Reshaping a nanobody against the molybdenum-pterin-binding protein MopA

Let us begin with a tryptophan. It sits on a helix of our target, the bacterial molybdenum-pterin-binding protein MopA, and offers a broad aromatic ring among neighbours that include a tyrosine, an arginine and an aspartate. Our binder is a nanobody of 121 residues.

Here is the target: MDLQPQQVLRLRIPLEDFIAMGPGKATLLEAILETGSISAAGRRLGMSYRKAWQLVDQMNHCFTSPVVTAMTGGVGGGGARVTELGLEALRQYRALETRAWEAIQPGLGAFSRLLQQP

And here is the starting design: QVQLQESGGGLVQPGGSLRLSCAASGRISSAYQMSWFRQAPGKEREFVAVAGKSFGATFYADSVQGRFTVSRDDAKNTVYLQMNSLKPEDTAVYYCAISRMTDDGEEILYWGQGTQVTVSS

Co-folded model of the target and the binder:
């Protein structure tokens, strides 16, 4: 069984009433990096443009500066770019996720013995 | 603790216009989303519009696109809905909402009391 951290962990970094970073937001940032567009990132992830945009908008107001900005040409005419802060946030989040995974992985075997066997 | 108060509803003829307002009281984080929903008799509450801060973007339900305009005044913690070219199908109680986004979607934190809009000849 070759599990990935994201299949087991939903690590969330809170800020007051908000989730500043979490699995969905991290995956969205990666998709924006690859596609250059919030709309295309949303389509890749199976979410509406409104949902993808609302996630970006919230992140931009949780961090010390925006994590996604518009590209040249503005809204509708251009794309979107993950900022330097956005890249650092993503890197640190994935590092935290890996550390958490490493901490729990030894215990998953013992817990799995309580579960139904295929 | 946040309270939302809608105003501006009423009775209007088809083709007419109304402007709704929703004022929020209490501490409002800049990360909150302010949006409009509506509920027609016998139907589920449905999304109408949201105004965000990033990129100046607004989003509308397909049924109101081109007829309704949402805007916000952050200094007053108020969101507005300008409703033009009203149709009988727009008859509903209109609710203001404050939400946050989780990884699982939109979570409504606060609802307003609602204001009735009736479009009838």

All the structures and binding effects I describe are computed predictions, and none is a laboratory measurement. Residues are numbered sequentially along each chain, without an antibody numbering scheme.

At the start, the binder's CDR1 loop lies against target Asp17 and Phe18. CDR2 covers the helix bearing target Trp53 and Asp57, while CDR3 reaches target Gly24, Lys25 and Leu55 and forms salt bridges with target Arg10 and Arg50. In each round, a script makes substitutions in the best design so far.

1. We open with p.Ala31Ser/p.Phe59Arg, and computed binding goes down sharply. Binder Ala31 originally rests against target Phe18 and His61, and binder Phe59 against target Tyr49, Arg50 and Trp53. The variant cannot be placed reliably, so we have no new contacts to read. A positive charge beside target Arg50 may be unwelcome, but this round alone cannot separate the substitutions.

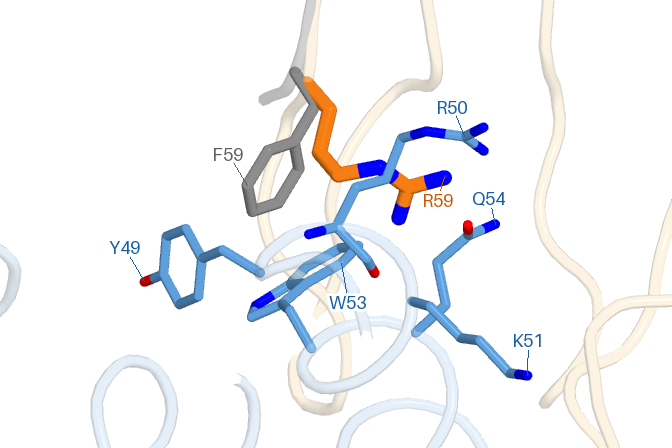
Here p.Phe59Arg is laid onto the earlier pose, with the old side chain gray, the new one orange, and target residues including Tyr49, Arg50 and Trp53 blue. In every panel, a dashed line is a polar contact in that particular model; some don't hold up in repeat predictions, and the text doesn't count them.

2. With p.Ala31Ser alone, predicted binding is weaker. Again the pose is uncertain, but a hydroxyl plausibly suits the rings of target Phe18 and His61 less well than alanine's plain methyl does. The loss is smaller than in round 1, which suggests that binder Arg59 does additional harm there.

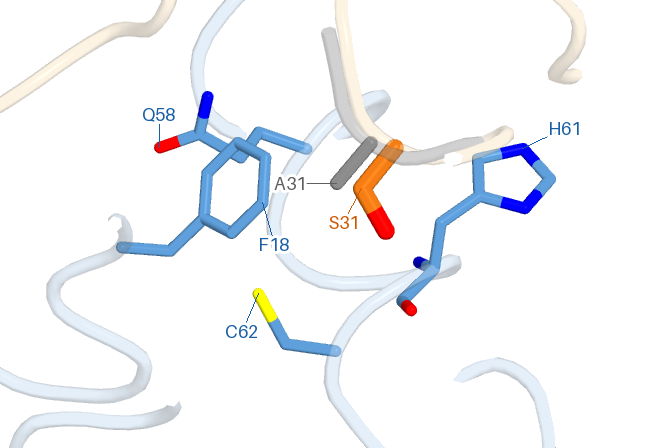
We see p.Ala31Ser beside target Phe18, Gln58 and His61.

3. Over in CDR3, p.Glu106Leu makes predicted binding much weaker. Binder Glu106 forms a salt bridge with target Arg50, and leucine has no charge to offer in its place. No dependable complex emerges, and I infer that this charge pair helps hold the loop on the target.

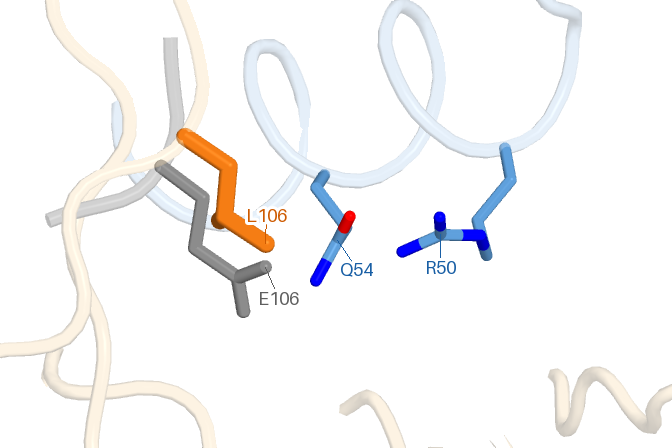
This is p.Glu106Leu near target Arg50 and Gln54.

4. Next comes p.Tyr32Leu in CDR1, and computed binding goes down. Binder Tyr32 hydrogen-bonds to target Asp17 and leans on target Phe18. Leucine has neither the hydroxyl nor the flat ring, which may explain the loss, although the variant's position is too uncertain to check. We still hold the starting design.

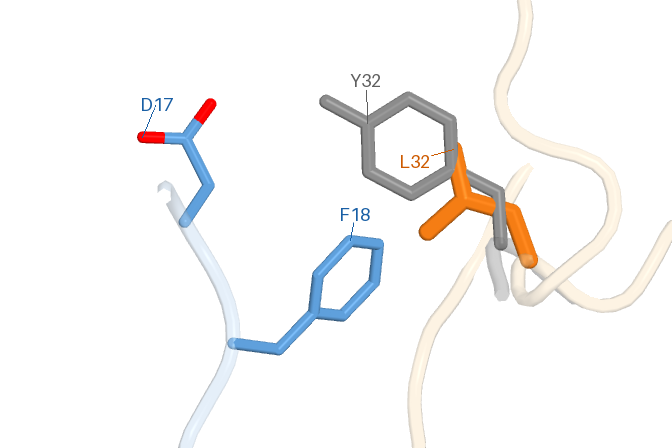
Target Asp17 and Phe18 appear with p.Tyr32Leu.

5. In CDR2 we try p.Phe59Leu, and predicted binding is stronger, making this the best design so far. Leucine touches the same target residues as phenylalanine: Tyr49, Arg50 and Trp53. CDR1 actually gives up some packing, including that of binder Ser29 on target Phe18. Perhaps the smaller hydrophobic side chain fits more comfortably, but the contacts do not explain the gain.

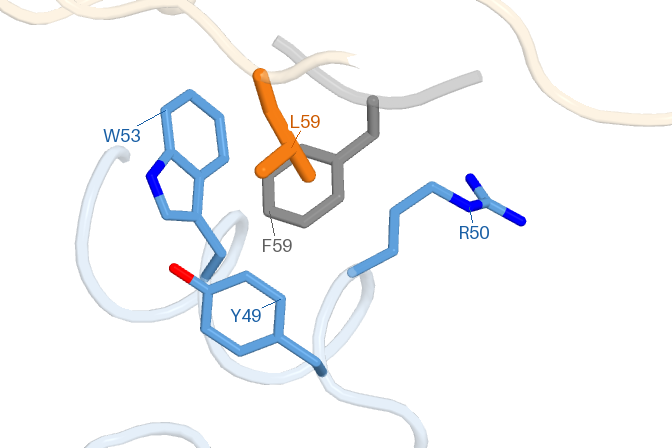
Here p.Phe59Leu faces target Tyr49, Arg50 and Trp53.

6. Carrying Leu59 forward, we add p.Ala57Leu, and computed binding goes down steeply. Binder Ala57 sits directly against target Trp53, and with leucine there the prediction finds no convincing arrangement. The likely lesson is that a methyl already fills the space beside that ring, so extra hydrophobic bulk has nowhere to go.

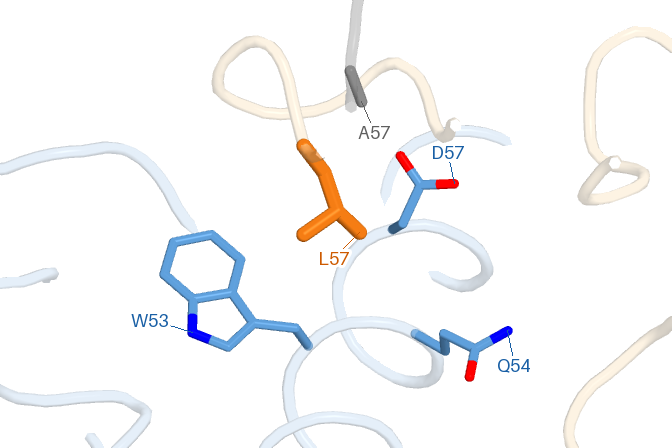
We see p.Ala57Leu with target Trp53, Gln54 and Asp57.

7. The pair p.Gln33Ala/p.Lys53Arg gives weaker predicted binding. By now binder Gln33 only grazes target Gln54 and Asp57, and alanine grazes just the former. Binder Arg53 keeps the lysine's backbone hydrogen bond to target Asp57 but loses its packing on target His61. Some packing appears elsewhere, while binder Asp103 loses contacts with target Gly22, Pro23 and Lys25. Either substitution could be responsible.

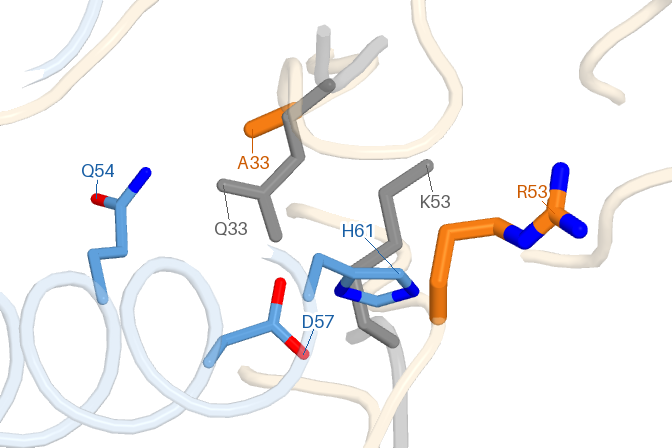
The old binder is laid onto the new pose for p.Gln33Ala/p.Lys53Arg, near target Gln54, Asp57 and His61.

8. With p.Thr58Arg, computed binding goes up, and we keep the arginine alongside Leu59. Both old and new side chains merely brush target Trp53. The gains lie elsewhere: binder Ala31 makes a backbone hydrogen bond to target Gln58, and binder Lys53 makes one to target His61 while packing against target Phe18. The benefit therefore looks indirect, perhaps arising from how the loops settle.

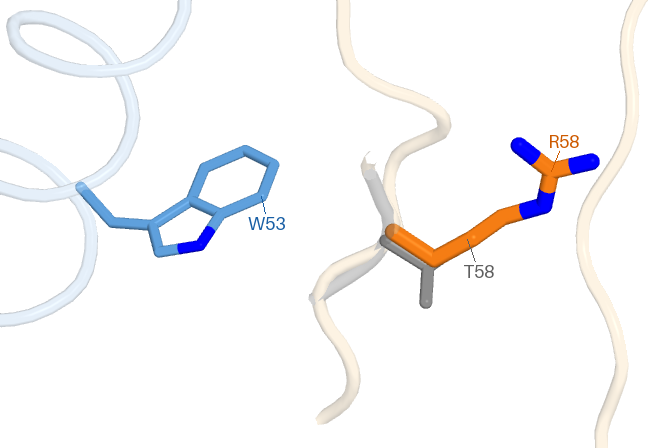
This is p.Thr58Arg next to target Trp53.

9. Now take p.Gly52Trp, for which predicted binding is weaker. Binder Gly52 hardly meets target Trp53 and Asp57, whereas tryptophan presses against both, and against target Arg50 and Gln54. But the binder shifts: its Ser29 and Ala31 lose their hold on target Asp17, which its Tyr32 takes over, and the backbone bond to target Gln58 disappears. The added packing apparently fails to repay that displacement.

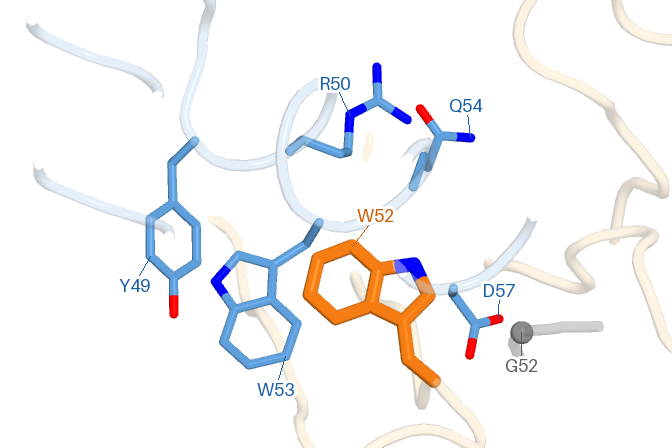
Here p.Gly52Trp sits among target Arg50, Trp53, Gln54 and Asp57.

10. For p.Ser54Lys/p.Asp103Asn, computed binding goes down a long way. Binder Ser54 hydrogen-bonds to target Asp57 through both backbone and side chain. Binder Asp103 forms a salt bridge with target Arg10 and bonds to the backbone of target Gly22, Gly24 and Lys25. Lysine removes a small hydroxyl and asparagine removes a charge. Either could matter, and there is no trustworthy pose to inspect.

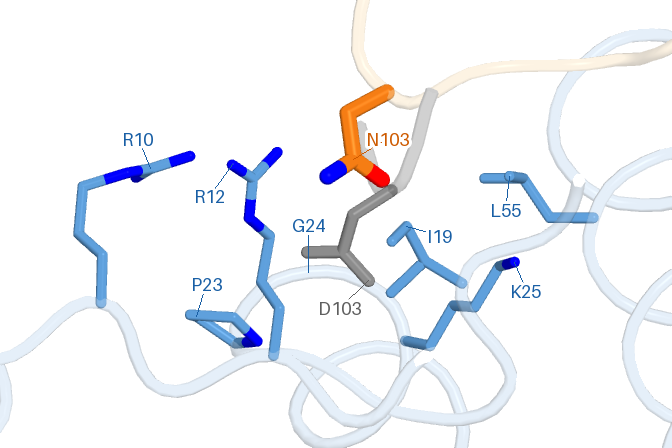
We see p.Asp103Asn with target Arg10, Pro23, Gly24 and Lys25.

11. The single substitution p.Ser54Asn leaves predicted binding far weaker. Asparagine can form hydrogen bonds too, yet the binder finds no well-defined position. Serine nestles against target Asn60 and His61 while bonding to target Asp57, so I suspect that size and geometry matter here as well as polarity.

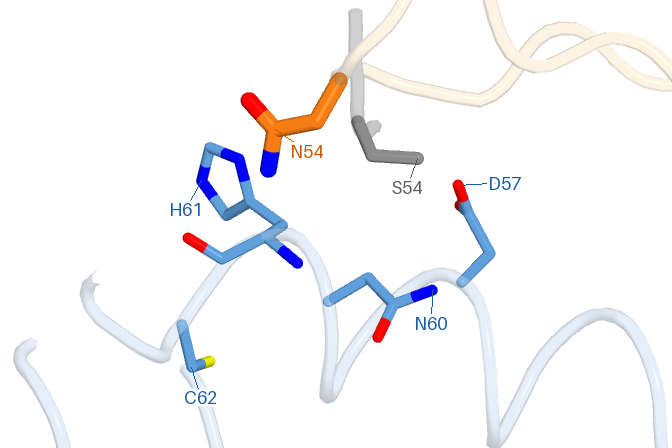
The p.Ser54Asn variant is laid onto the earlier pose, beside target Asp57, Asn60 and His61.

12. One residue back, p.Lys53Gly leaves computed binding about the same. Glycine gives up the lysine's packing on target Phe18 and His61, but keeps the backbone hydrogen bond to target Asp57. CDR1 also trades contacts, with binder Tyr32 engaging target Asp17 and Phe18. The lysine side chain seems dispensable, although without a gain we retain it.

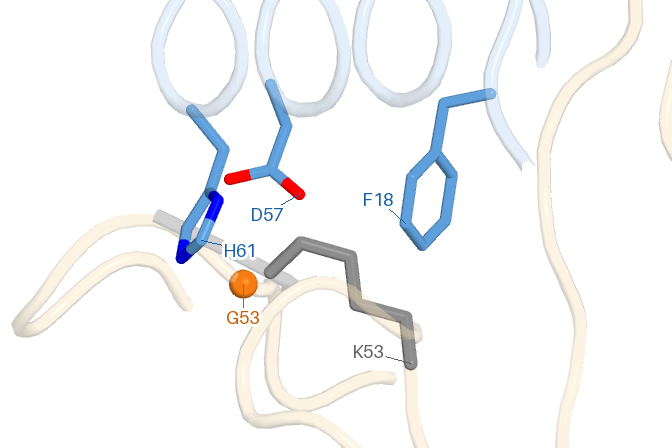
Target Phe18, Asp57 and His61 appear with p.Lys53Gly.

13. When we make p.Ser54Gln, predicted binding is much weaker. Glutamine carries its amide farther out than asparagine does, and it too yields no credible complex. This supports the idea that binder position 54 needs a short side chain to meet target Asp57 at close range.

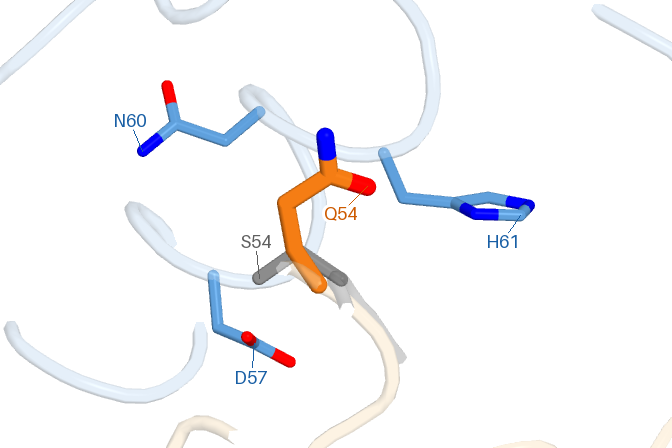
This is p.Ser54Gln near target Asp57, Asn60 and His61.

14. Back in CDR3, p.Gly105Val sends computed binding down sharply. Binder Gly105 only skims target Leu55, and the variant's placement is unresolved, so contacts tell us little. Glycine permits backbone turns that a branched valine resists, and the loop may depend on such a turn.

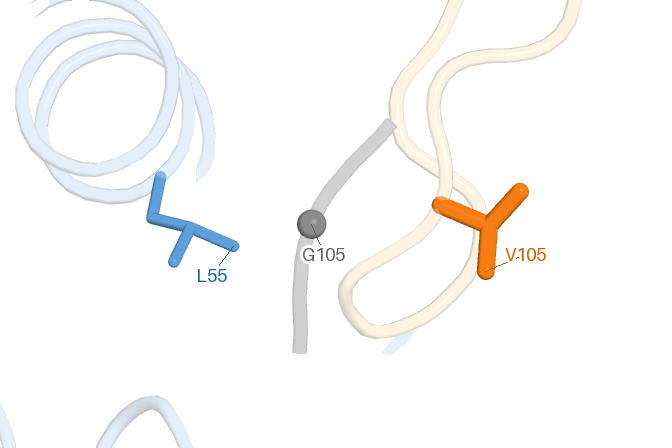
Here p.Gly105Val lies beside target Leu55.

15. With p.Ser35Lys, at the end of CDR1, predicted binding is far weaker. Binder Ser35 has just a glancing contact with target Gln54, and the lysine variant has no reliable pose. A long, positive side chain may crowd this spot or be repelled by target Arg50. Notice that a light contact need not mean spare room.

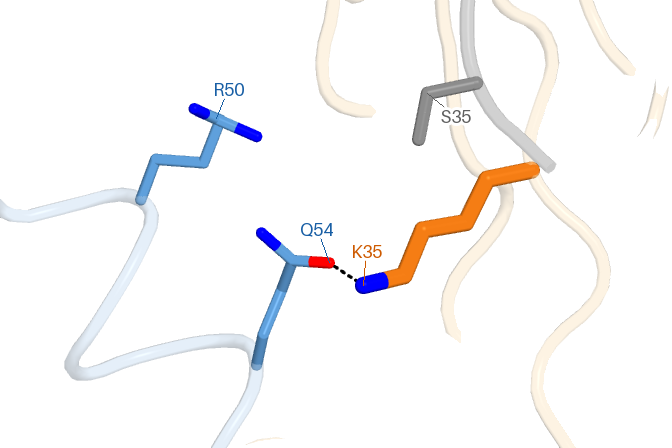
We see p.Ser35Lys with target Arg50 and Gln54.

16. The pair p.Ser30Asn/p.Asp103Met makes computed binding go up, and both join the best design so far. Binder position 30 stays peripheral, lightly touching target Asp17, Phe18 and now His61. Binder Met103 gives up aspartate's salt bridge and bonds to the target backbone. It stays against target Gly24, adds packing on target Leu55 and makes a backbone hydrogen bond to target Lys51. Binder Met101 also gains contacts with target Lys51 and Gln58, while the backbone bonds gained in round 8 are lost. Flexible hydrophobic packing may outweigh those polar contacts, but neither substitution is tested alone.

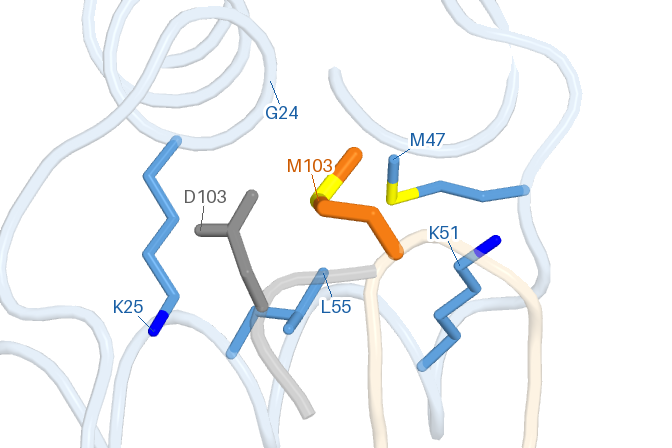
The old binder is laid onto the new pose for p.Asp103Met, near target Gly24, Lys51 and Leu55.

17. From there, p.Ser54Arg/p.Asp104Leu gives much weaker predicted binding. Binder Ser54 still bonds to target Asp57 in the parent, whereas binder Asp104 by now only grazes target Lys51. The variant cannot be positioned with confidence. Rounds 11 and 13 make the loss of serine the natural suspect, though the leucine may contribute.

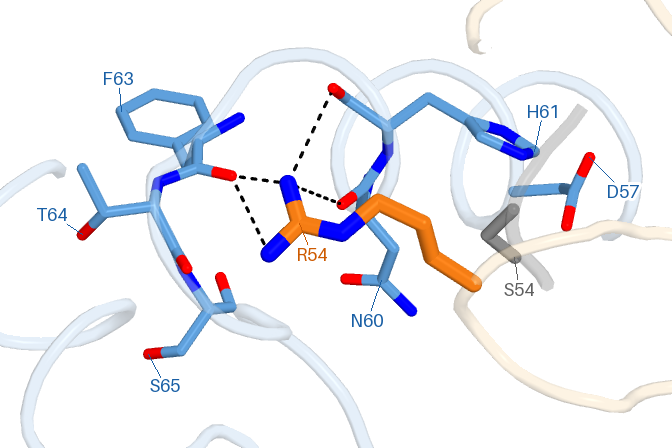
Target Asp57, Asn60 and His61 appear with p.Ser54Arg.

18. With p.Gly52Leu/p.Leu59Phe, computed binding is essentially unchanged, so neither is kept. Binder Leu52 adds packing against target Trp53, Gln54 and Asp57, and binder Phe59 meets the same partners as the leucine it replaces. Elsewhere, CDR1 trades contacts and binder Ser54 loses its packing on target Asn60. Position 52 evidently accepts leucine in this pairing, though opposing effects could be cancelling.

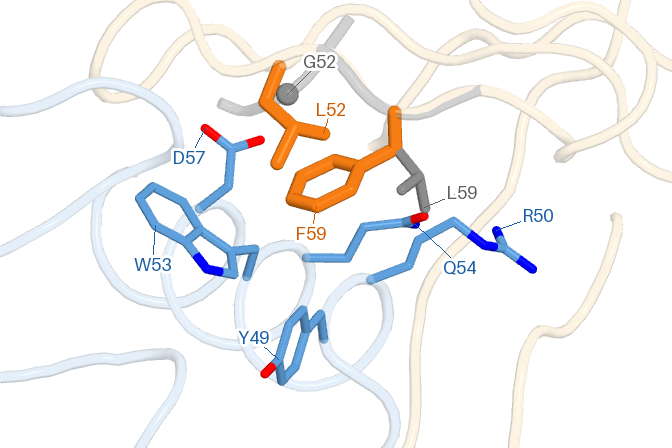
The old binder is laid onto the new pose for p.Gly52Leu/p.Leu59Phe, with target Tyr49, Arg50, Trp53, Gln54 and Asp57.

The overall best is therefore the design from round 16, carrying p.Ser30Asn/p.Thr58Arg/p.Phe59Leu/p.Asp103Met. Its predicted binding is far stronger than that of the starting design, and its interface is modelled with confidence.

Here is its sequence: QVQLQESGGGLVQPGGSLRLSCAASGRISNAYQMSWFRQAPGKEREFVAVAGKSFGARLYADSVQGRFTVSRDDAKNTVYLQMNSLKPEDTAVYYCAISRMTMDGEEILYWGQGTQVTVSS

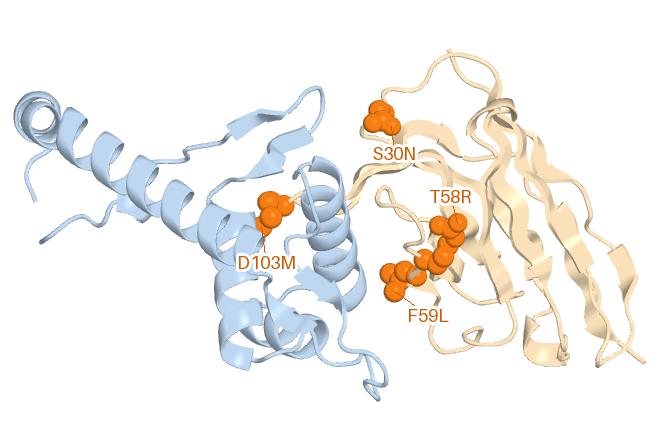
The whole final complex shows the target in pale blue and the binder in pale orange, with side chains that differ from the start as orange spheres.

So what does MopA want from a binder? Around target Trp53, the predictions favor modestly sized hydrophobic side chains: alanine at binder position 57, and leucine at 59, which also covers target Tyr49 and Arg50. At target Asp57 they favor binder Ser54, with its short hydroxyl, supported by the backbone of binder position 53. Target Arg50 is served by a negative charge from binder Glu106 and by packing from framework Phe47.

Near target Lys51 and Leu55, the favored design places flexible methionines at binder positions 101 and 103, although Met103 shares its credit with Asn30. Binder Ser29 and Ala31 hold the edge at target Asp17, and arginine is preferred over threonine at binder position 58, apparently for indirect reasons.

The predictions argue against enlarging binder Ser54 or Ala57, removing the charge of Glu106, or introducing lysine at 35 or valine at 105. Serine at 31, leucine at 32 and tryptophan at 52 carry smaller penalties, and arginine at 59 is suspect. Above all, they favor keeping the binder's small residues small where it lies close against the target's helix.